User: A tryptophan sits in a loop just before the active-site cysteines of this Comamonadaceae thioredoxin. How do substitutions affect an antibody Fv directed at that surface?

Target: MSSNPSEASVLQVVCLCADWCHNCRAYQPLFESLQRQFDGAARFAWIDIEDESEVLADIEVENFPTLLLMRGPTPLFLGPVTPQPGVLVQLVQTALDGRLPALTAAAECALAVRVHDHLAQLQN

Starting Fv: VH: EVQLVESGGGLVQPGGSLRLSCAASGFTFSRKSMHWVRQAPGKGLEWVASIYISKDIKSYADSVKGRFTISADTSKNTAYLQMNSLRAEDTAVYYCARKGSGYSGRGFAYWGQGTLVTVSS VL: DIQMTQSPSSLSASVGDRVTITCRASQSVYDRLAWYQQKPGKAPKLLIYSASNLQSGVPSRFSGSRSGTDFTLTISSLQPEDFATYYCQQSFNVEKILYTFGQGTKVEIK

The two are predicted to dock like this:
């Protein structure tokens, strides 16, 4: 029933943002506090859509901040978010509770695979 | 391999102009940010200007705003710093730099060798 | 504007000593702080990013930490090759893209 907790069960919360974007710069402190709040329960990452554009390939992120929530290579959420603590805490908790069904669109799945592989490379 | 090579430094009189170049290789130039940092002789590091190339978004230190212009030419994989109305306090080694990969709070992981600009009568 | 105050301006230490350099921001910069090493005649080298993350290829004797607006670079056991000047650099500003370096700390081997 439950998967091995050391494998694809760890929730990853990934911010897709750009340094030139005012909203992204303003959002950074909230993302840091969210990371501290869920330390041990989820892993957090920040991908700059310009400096790490290879990961995005042909996906365009037009609204910021945008979150990608995934378990291993499986996407659970992809979209812009309201940068408010309560909304973000609820979203992450909903994902931890297993209440976000997997996304099935081909582009979102391909993005999640690329993000998963990219983050694995950063861990060496 | 990421490589950054500055050129165009030299001796110039106050009030003069100079254009520095930063030739880049080993990465996708058109989708990155590029940065200029300078260091006056015997002094510390000072950020000068940045460009986010795909959006042509530029930012400048107050000390150079209105006098310096950062730009990029993606057909040549080269960033530029046009320096006008030069002053003695602009004398420095000028570096171009690029941020590294990683999580938030990224630093400048790649630097060129620097090019010396001397502004004196 | 955010000011970065580094201390000490210089220090002398022996090989094997634990060395601590501090950098204080005039307001919160969160974890958006990097540390650099620079040797005479050379470009700076990134040591630490995001306050505490070790850059690839940097020896593990280097570490970074944060307490509020105070940031610390520590060299756990000073080596002869660590003679250099060290700079902190912040990268947090909501209203504009801005980077600020500390004034530097020169580390001399006794």
């Amino acid at each position: 029933m439950s998967s091995n907790p050391s494998e694809a069960s760890v929730l990853q919360v990934v911010c897709l943002c750009a340094d030139w974007c005012h909203n992204c710069r303003a959002y950074q402190p909230l993302f840091e506090s969210l990371q501290r709040q869920f330390d041990g329960a989820a892993r957090f990452a920040w991908i700059d859509i310009e400096d790490e554009s290879e990961v995005l390939a042909d996906i365009e992120v037009e609204n910021f901040p945008t979150l990608l929530l995934m378990r291993g290579p499986t996407p659970l959420f992809l979209g812009p978010v309201t940068p408010q603590p309560g909304v973000l805490v609820q979203l992450v908790q909903t994902a931890l509770d297993g209440r976000l069904p997997a996304l099935t669109a081909a582009a979102e799945c391909a993005l999640a695979v690329r993000v998963h592989d990219h983050l694995a490379q950063l861990q060496n | 391999e990421v490589q950054l090579v500055e050129s165009g430094g030299g001796l110039v009189q106050p009030g003069g102009s100079l254009r520095l170049s930063c030739a880049a290789s080993g990465f996708t130039f058109s989708r990155k940010s590029m940065h200029w940092v300078r260091q006056a002789p015997g002094k510390g590091l000072e950020w000068v200007a940045s460009i986010y190339i795909s959006k042509d978004i530029k930012s400048y230190a107050d000390s150079v705003k209105g006098r310096f212009t950062i730009s990029a030419d993606t057909s040549k994989n080269t960033a530029y710093l046009q320096m006008n109305s030069l002053r003695a306090e602009d004398t420095a080694v000028y570096y171009c730099a690029r941020k590294g990969s990683g999580y938030s709070g990224r630093g400048f992981a790649y630097w060129g060798q620097g090019t010396l600009v001397t502004v004196s009568s | 504007d955010i000011q970065m105050t580094q201390s000490p301006s210089s220090l002398s230490a022996s090989v094997g000593d634990r060395v601590t350099i501090t950098c204080r921001a005039s307001q919160s910069v969160y974890d958006r702080l990097a540390w650099y090493q620079q040797k005479p005649g050379k470009a700076p080298k990134l040591l630490i990013y995001s306050a505490s993350n070790l850059q690839s290829g940097v020896p593990s004797r280097f570490s970074g930490s944060r307490s509020g607006t105070d940031f610390t670079l520590t060299i756990s056991s000073l080596q002869p090759e660590d003679f250099a000047t060290y700079y902190c650099q912040q990268s947090f500003n909501v209203e504009k893209i801005l980077y600020t370096f500390g004034q530097g700390t020169k580390v001399e081997i006794k």

Advisor: All structures and outcomes here are unverified predictions from a model, not measurements. HC and LC mark the antibody's heavy and light chains, each numbered sequentially; unmarked residues are the target's. Each variant is compared with the parent, the best design so far.

User: Does combining HC Lys32 to His, HC Ser33 to Lys and LC Lys96 to Tyr gain or lose affinity?

Advisor: It loses a great deal of predicted affinity, and no reliable pose emerges. In the parent's CDR-H1, HC Lys32 pairs with Glu54 and HC Ser33 hydrogen-bonds to Asp51, while LC Lys96 only grazes Arg25. Disturbing that loop is the likelier cause.

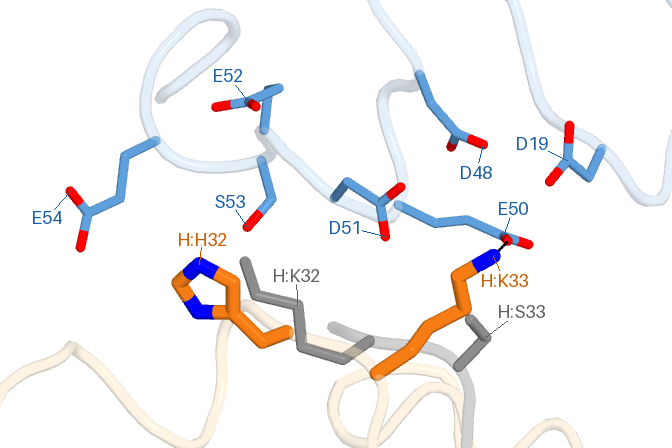
HC Ser33 to Lys and HC Lys32 to His near Asp51 and Glu54, with old side chains gray, new ones orange and target residues blue. These views use one predicted model apiece and draw its polar contacts as dashes; the discussion ignores those that don't recur across predictions.

User: I can only afford improvements. Does HC Thr28 to Val, HC Ser33 to Tyr and LC Val94 to Pro qualify?

Advisor: It doesn't; predicted binding falls sharply, again without a dependable pose. HC Thr28 is peripheral, but tyrosine may not fit against Asp51. Proline also lacks a backbone NH and could upset LC Val94's backbone bond to Arg25.

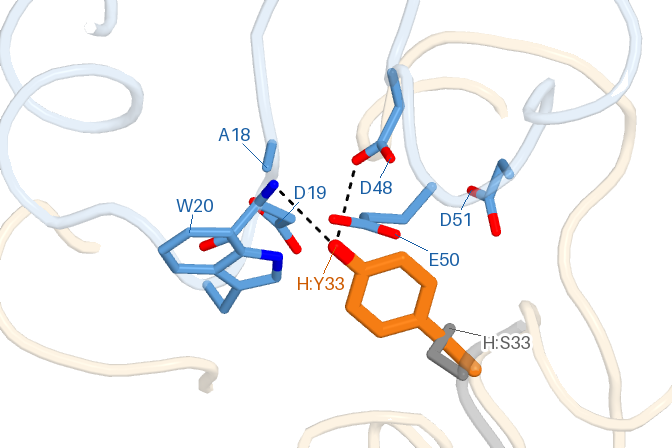
HC Ser33 to Tyr near Asp19 and Asp51.

User: Does HC Ser104 to Asn with LC Asp31 to Gly weaken the hold?

Advisor: No, the modelled hold becomes firmer, and this becomes the parent. In CDR-H3, HC Asn104 trades serine's hydrogen bond to Gln28 for packing on Trp46. In CDR-L1, glycine removes a negative charge beside Glu32, plausibly relieving repulsion. Either could be responsible.

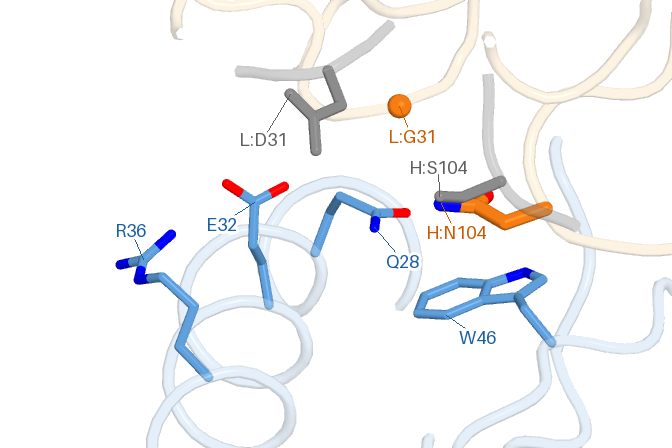
HC Ser104 to Asn and LC Asp31 to Gly with Gln28, Glu32 and Trp46.

User: Relative to that parent, how does HC Lys99 to Arg with LC Glu95 to Asp fare?

Advisor: It gains predicted affinity, and both substitutions carry forward. HC Lys99 bridges Asp19 and Asp51; arginine's broader charged group also reaches Asp48. LC Asp95 loses a backbone bond to Arg25, so the arginine seems the likelier contributor.

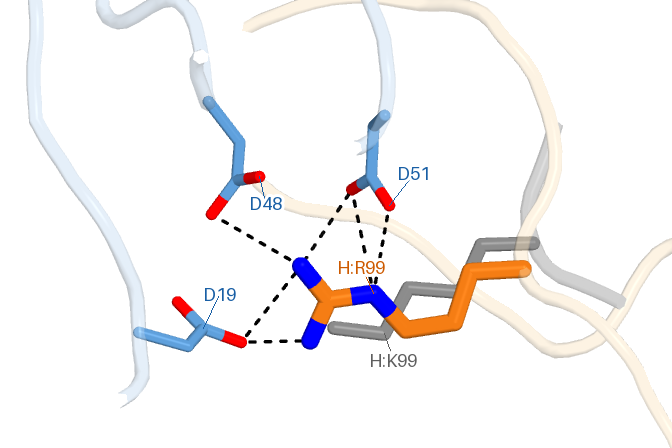
HC Lys99 to Arg among Asp19, Asp48 and Asp51.

User: Is affinity gained or lost with HC Arg31 to Lys and HC Lys32 to Tyr?

Advisor: Much is lost, the model predicts. HC Lys31 still rests on Ser53 but drops arginine's bonds to the Ser53 and Ala57 backbone. HC Tyr32 merely leans on Asp51, whereas lysine bonds to Glu50, Asp51 and Ser53 and pairs with Glu54. This acidic stretch probably favors the positive charge.

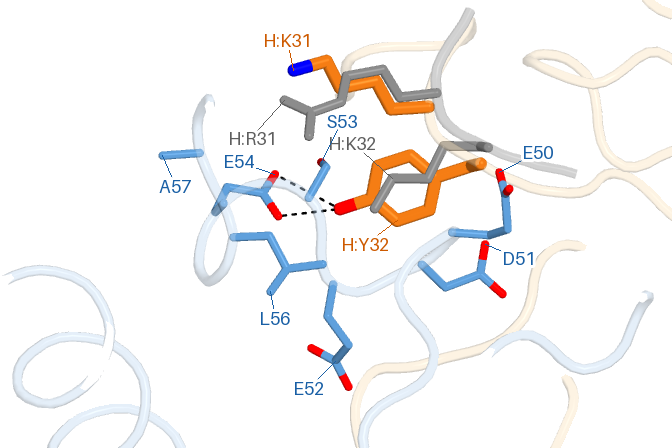
HC Lys32 to Tyr and HC Arg31 to Lys along Glu50 through Glu54 and Ala57.

User: Does HC Tyr52 to Asp with HC Arg106 to Gly earn a place in my budget?

Advisor: It doesn't; predicted binding is about flat. HC Asp52 still touches Trp20 but sits near the like-charged Glu50, and glycine gives up salt bridges to Asp51 and Glu52. The contacts don't explain why this costs so little.

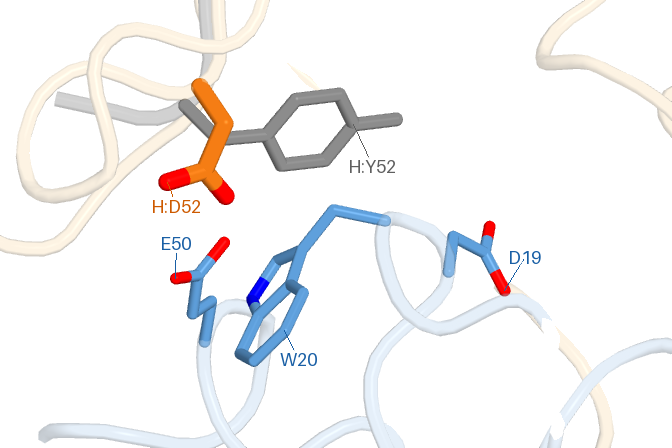
HC Tyr52 to Asp with Asp19, Trp20 and Glu50.

User: Do HC Arg99 to Gln, HC Ser101 to Leu and LC Val94 to Ser loosen the grip?

Advisor: Yes, the predicted grip is far weaker, with no convincing pose. Glutamine cannot form salt bridges to the aspartates, leucine cannot replace serine's hydrogen bond to Glu52, and LC Ser94 offers Ala26 less nonpolar surface. Any of these could matter.

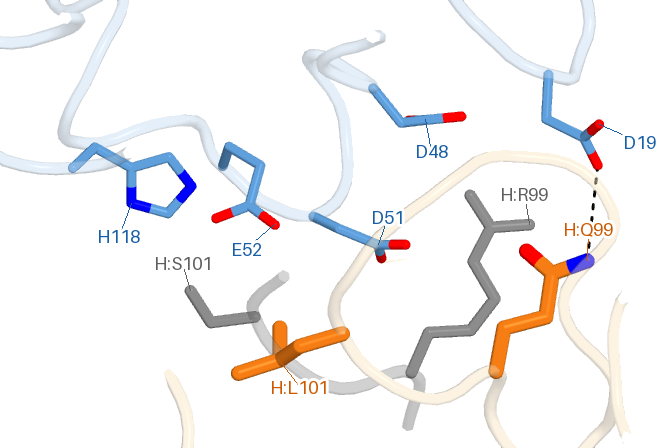
HC Arg99 to Gln and HC Ser101 to Leu near Asp19, Asp48, Asp51 and Glu52.

User: How does HC Lys32 to Tyr, LC Val94 to Ile and LC Tyr99 to Phe compare with the parent?

Advisor: It loses heavily in predicted affinity. LC Ile94 keeps valine's contacts with Arg25 and Ala26, and LC Phe99 sheds only a faint touch on Asp19. HC Tyr32 again forfeits lysine's polar network, making it the main suspect.

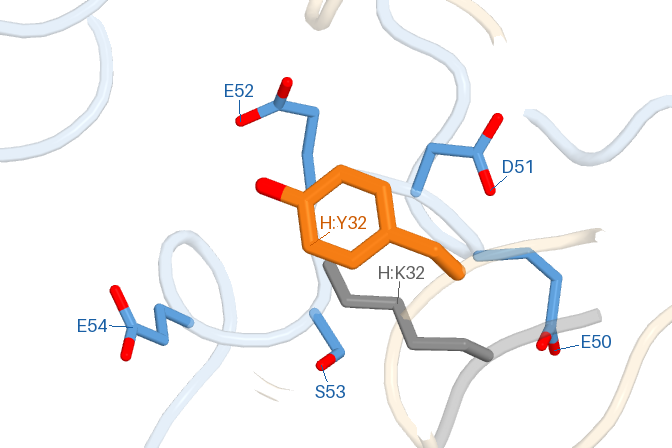
HC Lys32 to Tyr beside Glu50, Asp51, Ser53 and Glu54.

User: Does HC Arg99 to Lys with LC Tyr99 to Phe gain or lose?

Advisor: Neither; predicted affinity is essentially unchanged. HC Lys99 bridges only Asp19, and LC Phe99 makes no lasting contact, but HC Ser33 regains hydrogen bonds to Asp51. Either positive residue seems workable, which tempers the earlier case for arginine.

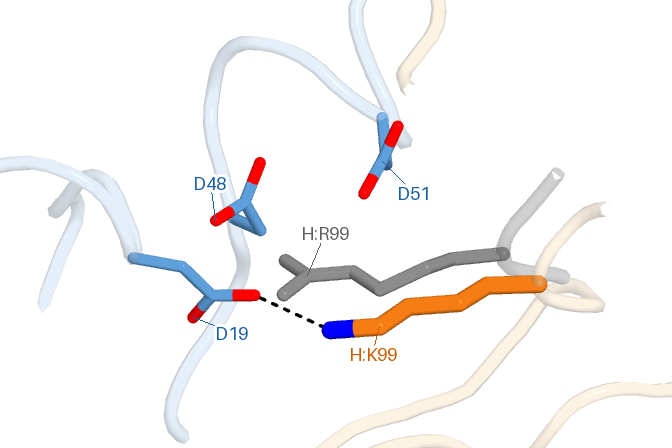
HC Arg99 to Lys facing Asp19, Asp48 and Asp51.

User: Is HC Asn104 to Ala with LC Arg32 to Val worth funding?

Advisor: No, predicted binding goes down. HC Ala104 loses asparagine's hydrogen bonds to the backbone of Trp46, a strand residue. LC Val32 only brushes Gln28, whereas arginine bonds to it, pairs with Asp19 and lies against Trp46. Both short, nonpolar replacements probably leave polar partners unsatisfied.

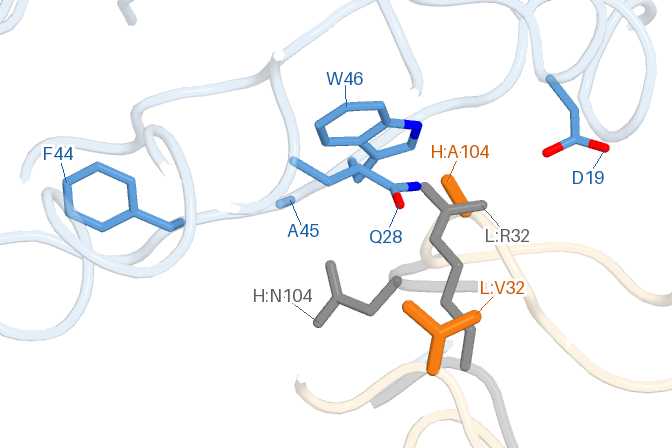
LC Arg32 to Val and HC Asn104 to Ala with Asp19, Gln28 and Trp46.

User: Do HC Arg31 to Lys, HC Tyr52 to Phe and LC Val94 to Ile reduce the hold?

Advisor: No, the computed hold is firmer, making this the parent. HC Lys31 keeps only its packing on Ser53, HC Phe52 stays on Trp20 but leaves Asp19, and LC Ile94 preserves valine's contacts. HC Gly102 gains a backbone bond to His118, though nothing clearly explains the improvement. The result does further implicate HC Tyr32 in the earlier losses.

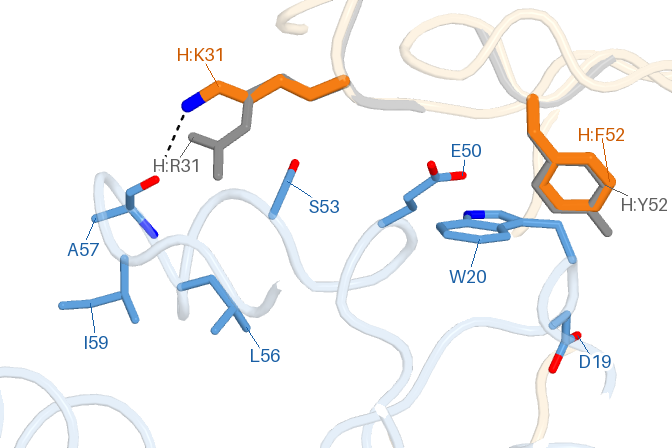
HC Arg31 to Lys and HC Tyr52 to Phe with Trp20, Ser53 and Ala57.

User: Against this parent, where does HC Ile57 to Arg, HC Gly105 to Glu and LC Tyr30 to Arg land?

Advisor: Far lower in predicted affinity, with no trustworthy pose. Charges replace HC Ile57 on Trp20 and LC Tyr30 on Gln28, Pro29 and Glu32, possibly spoiling that packing. HC Gly105 has no stable contact, but glutamate adds negative charge to a loop facing an acidic surface.

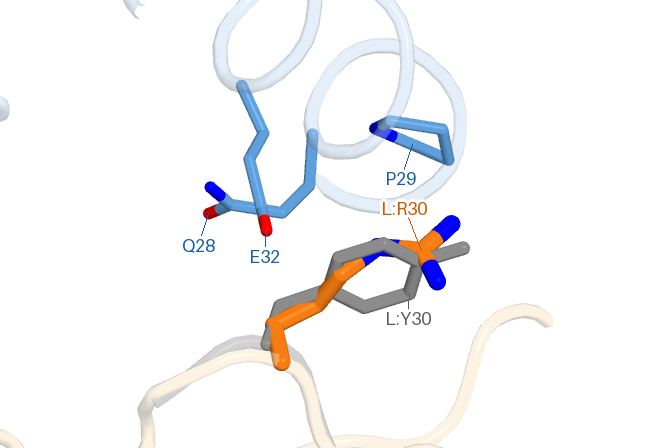
LC Tyr30 to Arg, overlaid on the parent's pose, beside Gln28, Pro29 and Glu32.

User: Does HC Lys31 to Arg, HC Phe52 to Ala and HC Ser101 to Leu raise or lower affinity?

Advisor: It greatly lowers predicted affinity. HC Arg31 recovers its bond to Ala57, but HC Ala52 hardly reaches Trp20. HC Leu101 swaps the Glu52 hydrogen bond for packing on Glu52 and His118, while HC Tyr103 leaves Leu119 and Leu122. The alanine and leucine are both plausible causes.

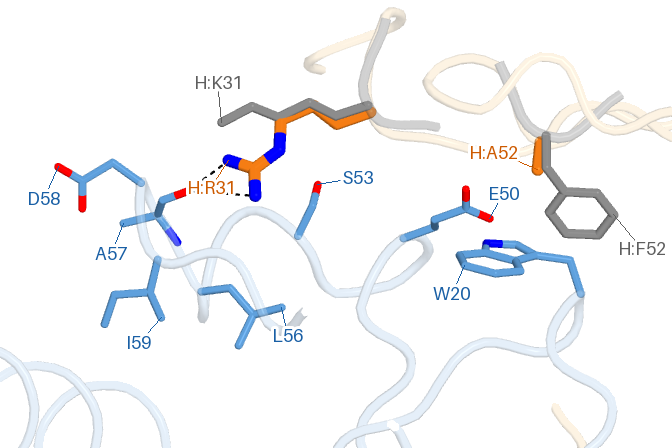
HC Lys31 to Arg and HC Phe52 to Ala with Trp20, Ser53 and Ala57.

User: Does HC Lys32 to Gly with LC Asp95 to Glu qualify as an improvement?

Advisor: It doesn't; modelled binding drops. Glycine keeps a backbone bond to Glu50 but loses Ser53 and the Glu54 salt bridge. LC residue 95 only skims Arg25 either way, so the missing lysine is the likelier reason.

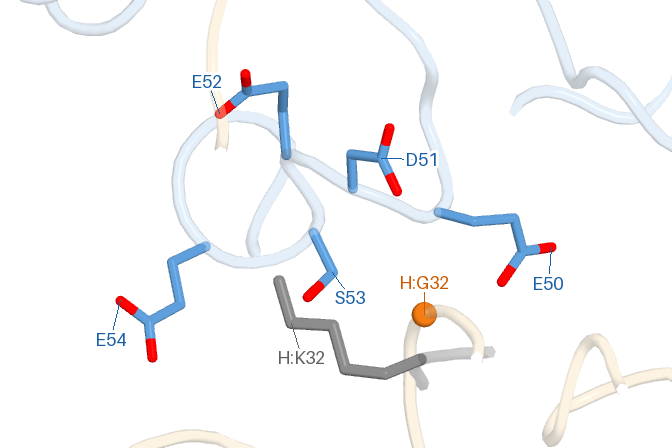
HC Lys32 to Gly near Glu50, Ser53 and Glu54.

User: Does HC Ile57 to Trp with HC Ser101 to Ile weaken the hold?

Advisor: Yes, the predicted hold is reduced. HC Trp57 adds contact with Arg25 while staying on Trp20, and HC Ile101 packs against Glu52, His118 and Leu122. However, hydrogen bonds from HC Ser101, HC Gly102 and HC Asn104 disappear, suggesting that added bulk displaces CDR-H3.

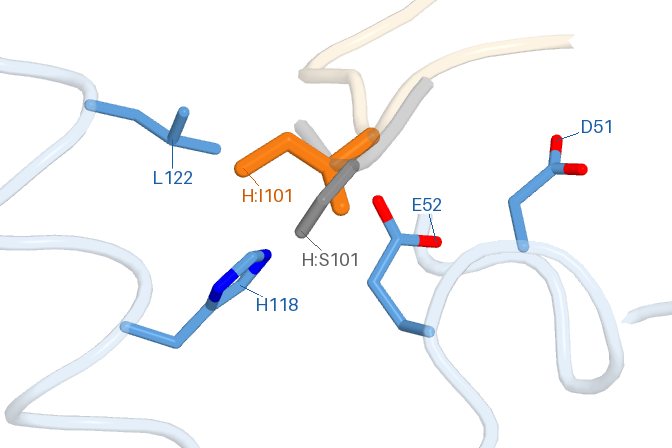
HC Ser101 to Ile with Glu52, His118 and Leu122.

User: Does HC Phe52 to Asn with LC Ile97 to Arg gain or lose against the parent?

Advisor: It loses much predicted affinity, despite a new hydrogen bond from HC Asn52 to Glu50 and a salt bridge from LC Arg97 to Asp19. Both positions still touch Trp20, but with polar side chains. Since aspartate was tolerated at HC 52, burying a charge at LC 97 may be the larger problem.

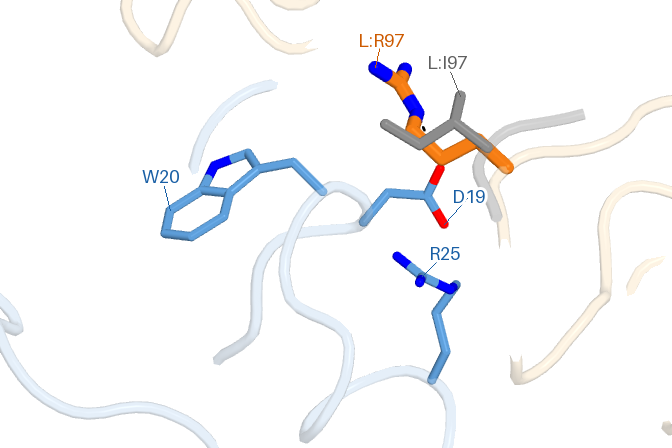
LC Ile97 to Arg near Asp19, Trp20 and Arg25.

User: Is affinity gained or lost with HC Asn104 to His, LC Tyr30 to Asn and LC Lys96 to Tyr?

Advisor: Predicted affinity is lost. HC His104 touches Trp46 without asparagine's backbone bonds, and LC Asn30 keeps Pro29 but loses Gln28 and Glu32. LC residue 96 remains marginal to Arg25, so the other substitutions probably account for the drop.

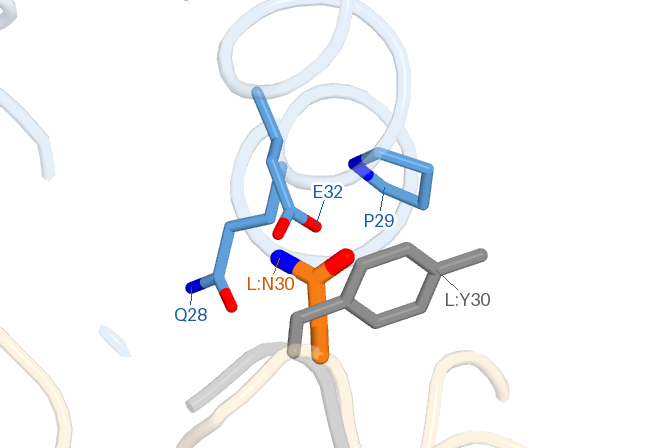
LC Tyr30 to Asn with Gln28, Pro29 and Glu32.

User: Which design is best overall, and what does this target want?

Advisor: The best carries HC Lys31, HC Phe52, HC Arg99, HC Asn104, LC Gly31, LC Ile94 and LC Asp95. It is predicted to bind far better than the start, with a confidently modelled interface.

Final Fv: VH: EVQLVESGGGLVQPGGSLRLSCAASGFTFSKKSMHWVRQAPGKGLEWVASIFISKDIKSYADSVKGRFTISADTSKNTAYLQMNSLRAEDTAVYYCARRGSGYNGRGFAYWGQGTLVTVSS VL: DIQMTQSPSSLSASVGDRVTITCRASQSVYGRLAWYQQKPGKAPKLLIYSASNLQSGVPSRFSGSRSGTDFTLTISSLQPEDFATYYCQQSFNIDKILYTFGQGTKVEIK

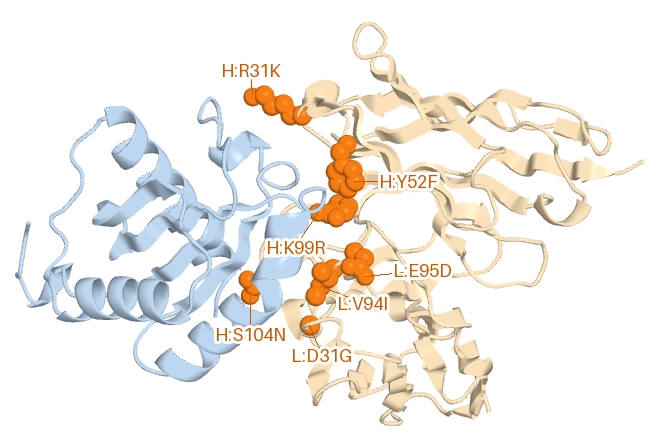
The final complex, with the target pale blue, the binder pale orange and side chains differing from the start as orange spheres.

The predictions favor positive charge facing the acidic patch: HC Lys32 at Glu54, arginine or lysine at HC 99 among the aspartates, and LC Arg32 at Asp19. Around Trp20 they favor HC Phe52, HC Ile57 and LC Ile97, with LC Tyr30 over Pro29 and LC Ile94 on Ala26. Compact polar residues suit CDR-H3: HC Ser101 for Glu52 and HC Asn104 for the Trp46 backbone, while HC Tyr103 covers Leu119 and Leu122.

They argue against replacing HC Lys32, adding bulk at HC 33 or HC 101, putting arginine at HC 57 or LC 97, and leaving an acid beside Glu32. Because the substitutions come in groups, each preference is an inference, and extra contacts alone do not guarantee better predicted binding.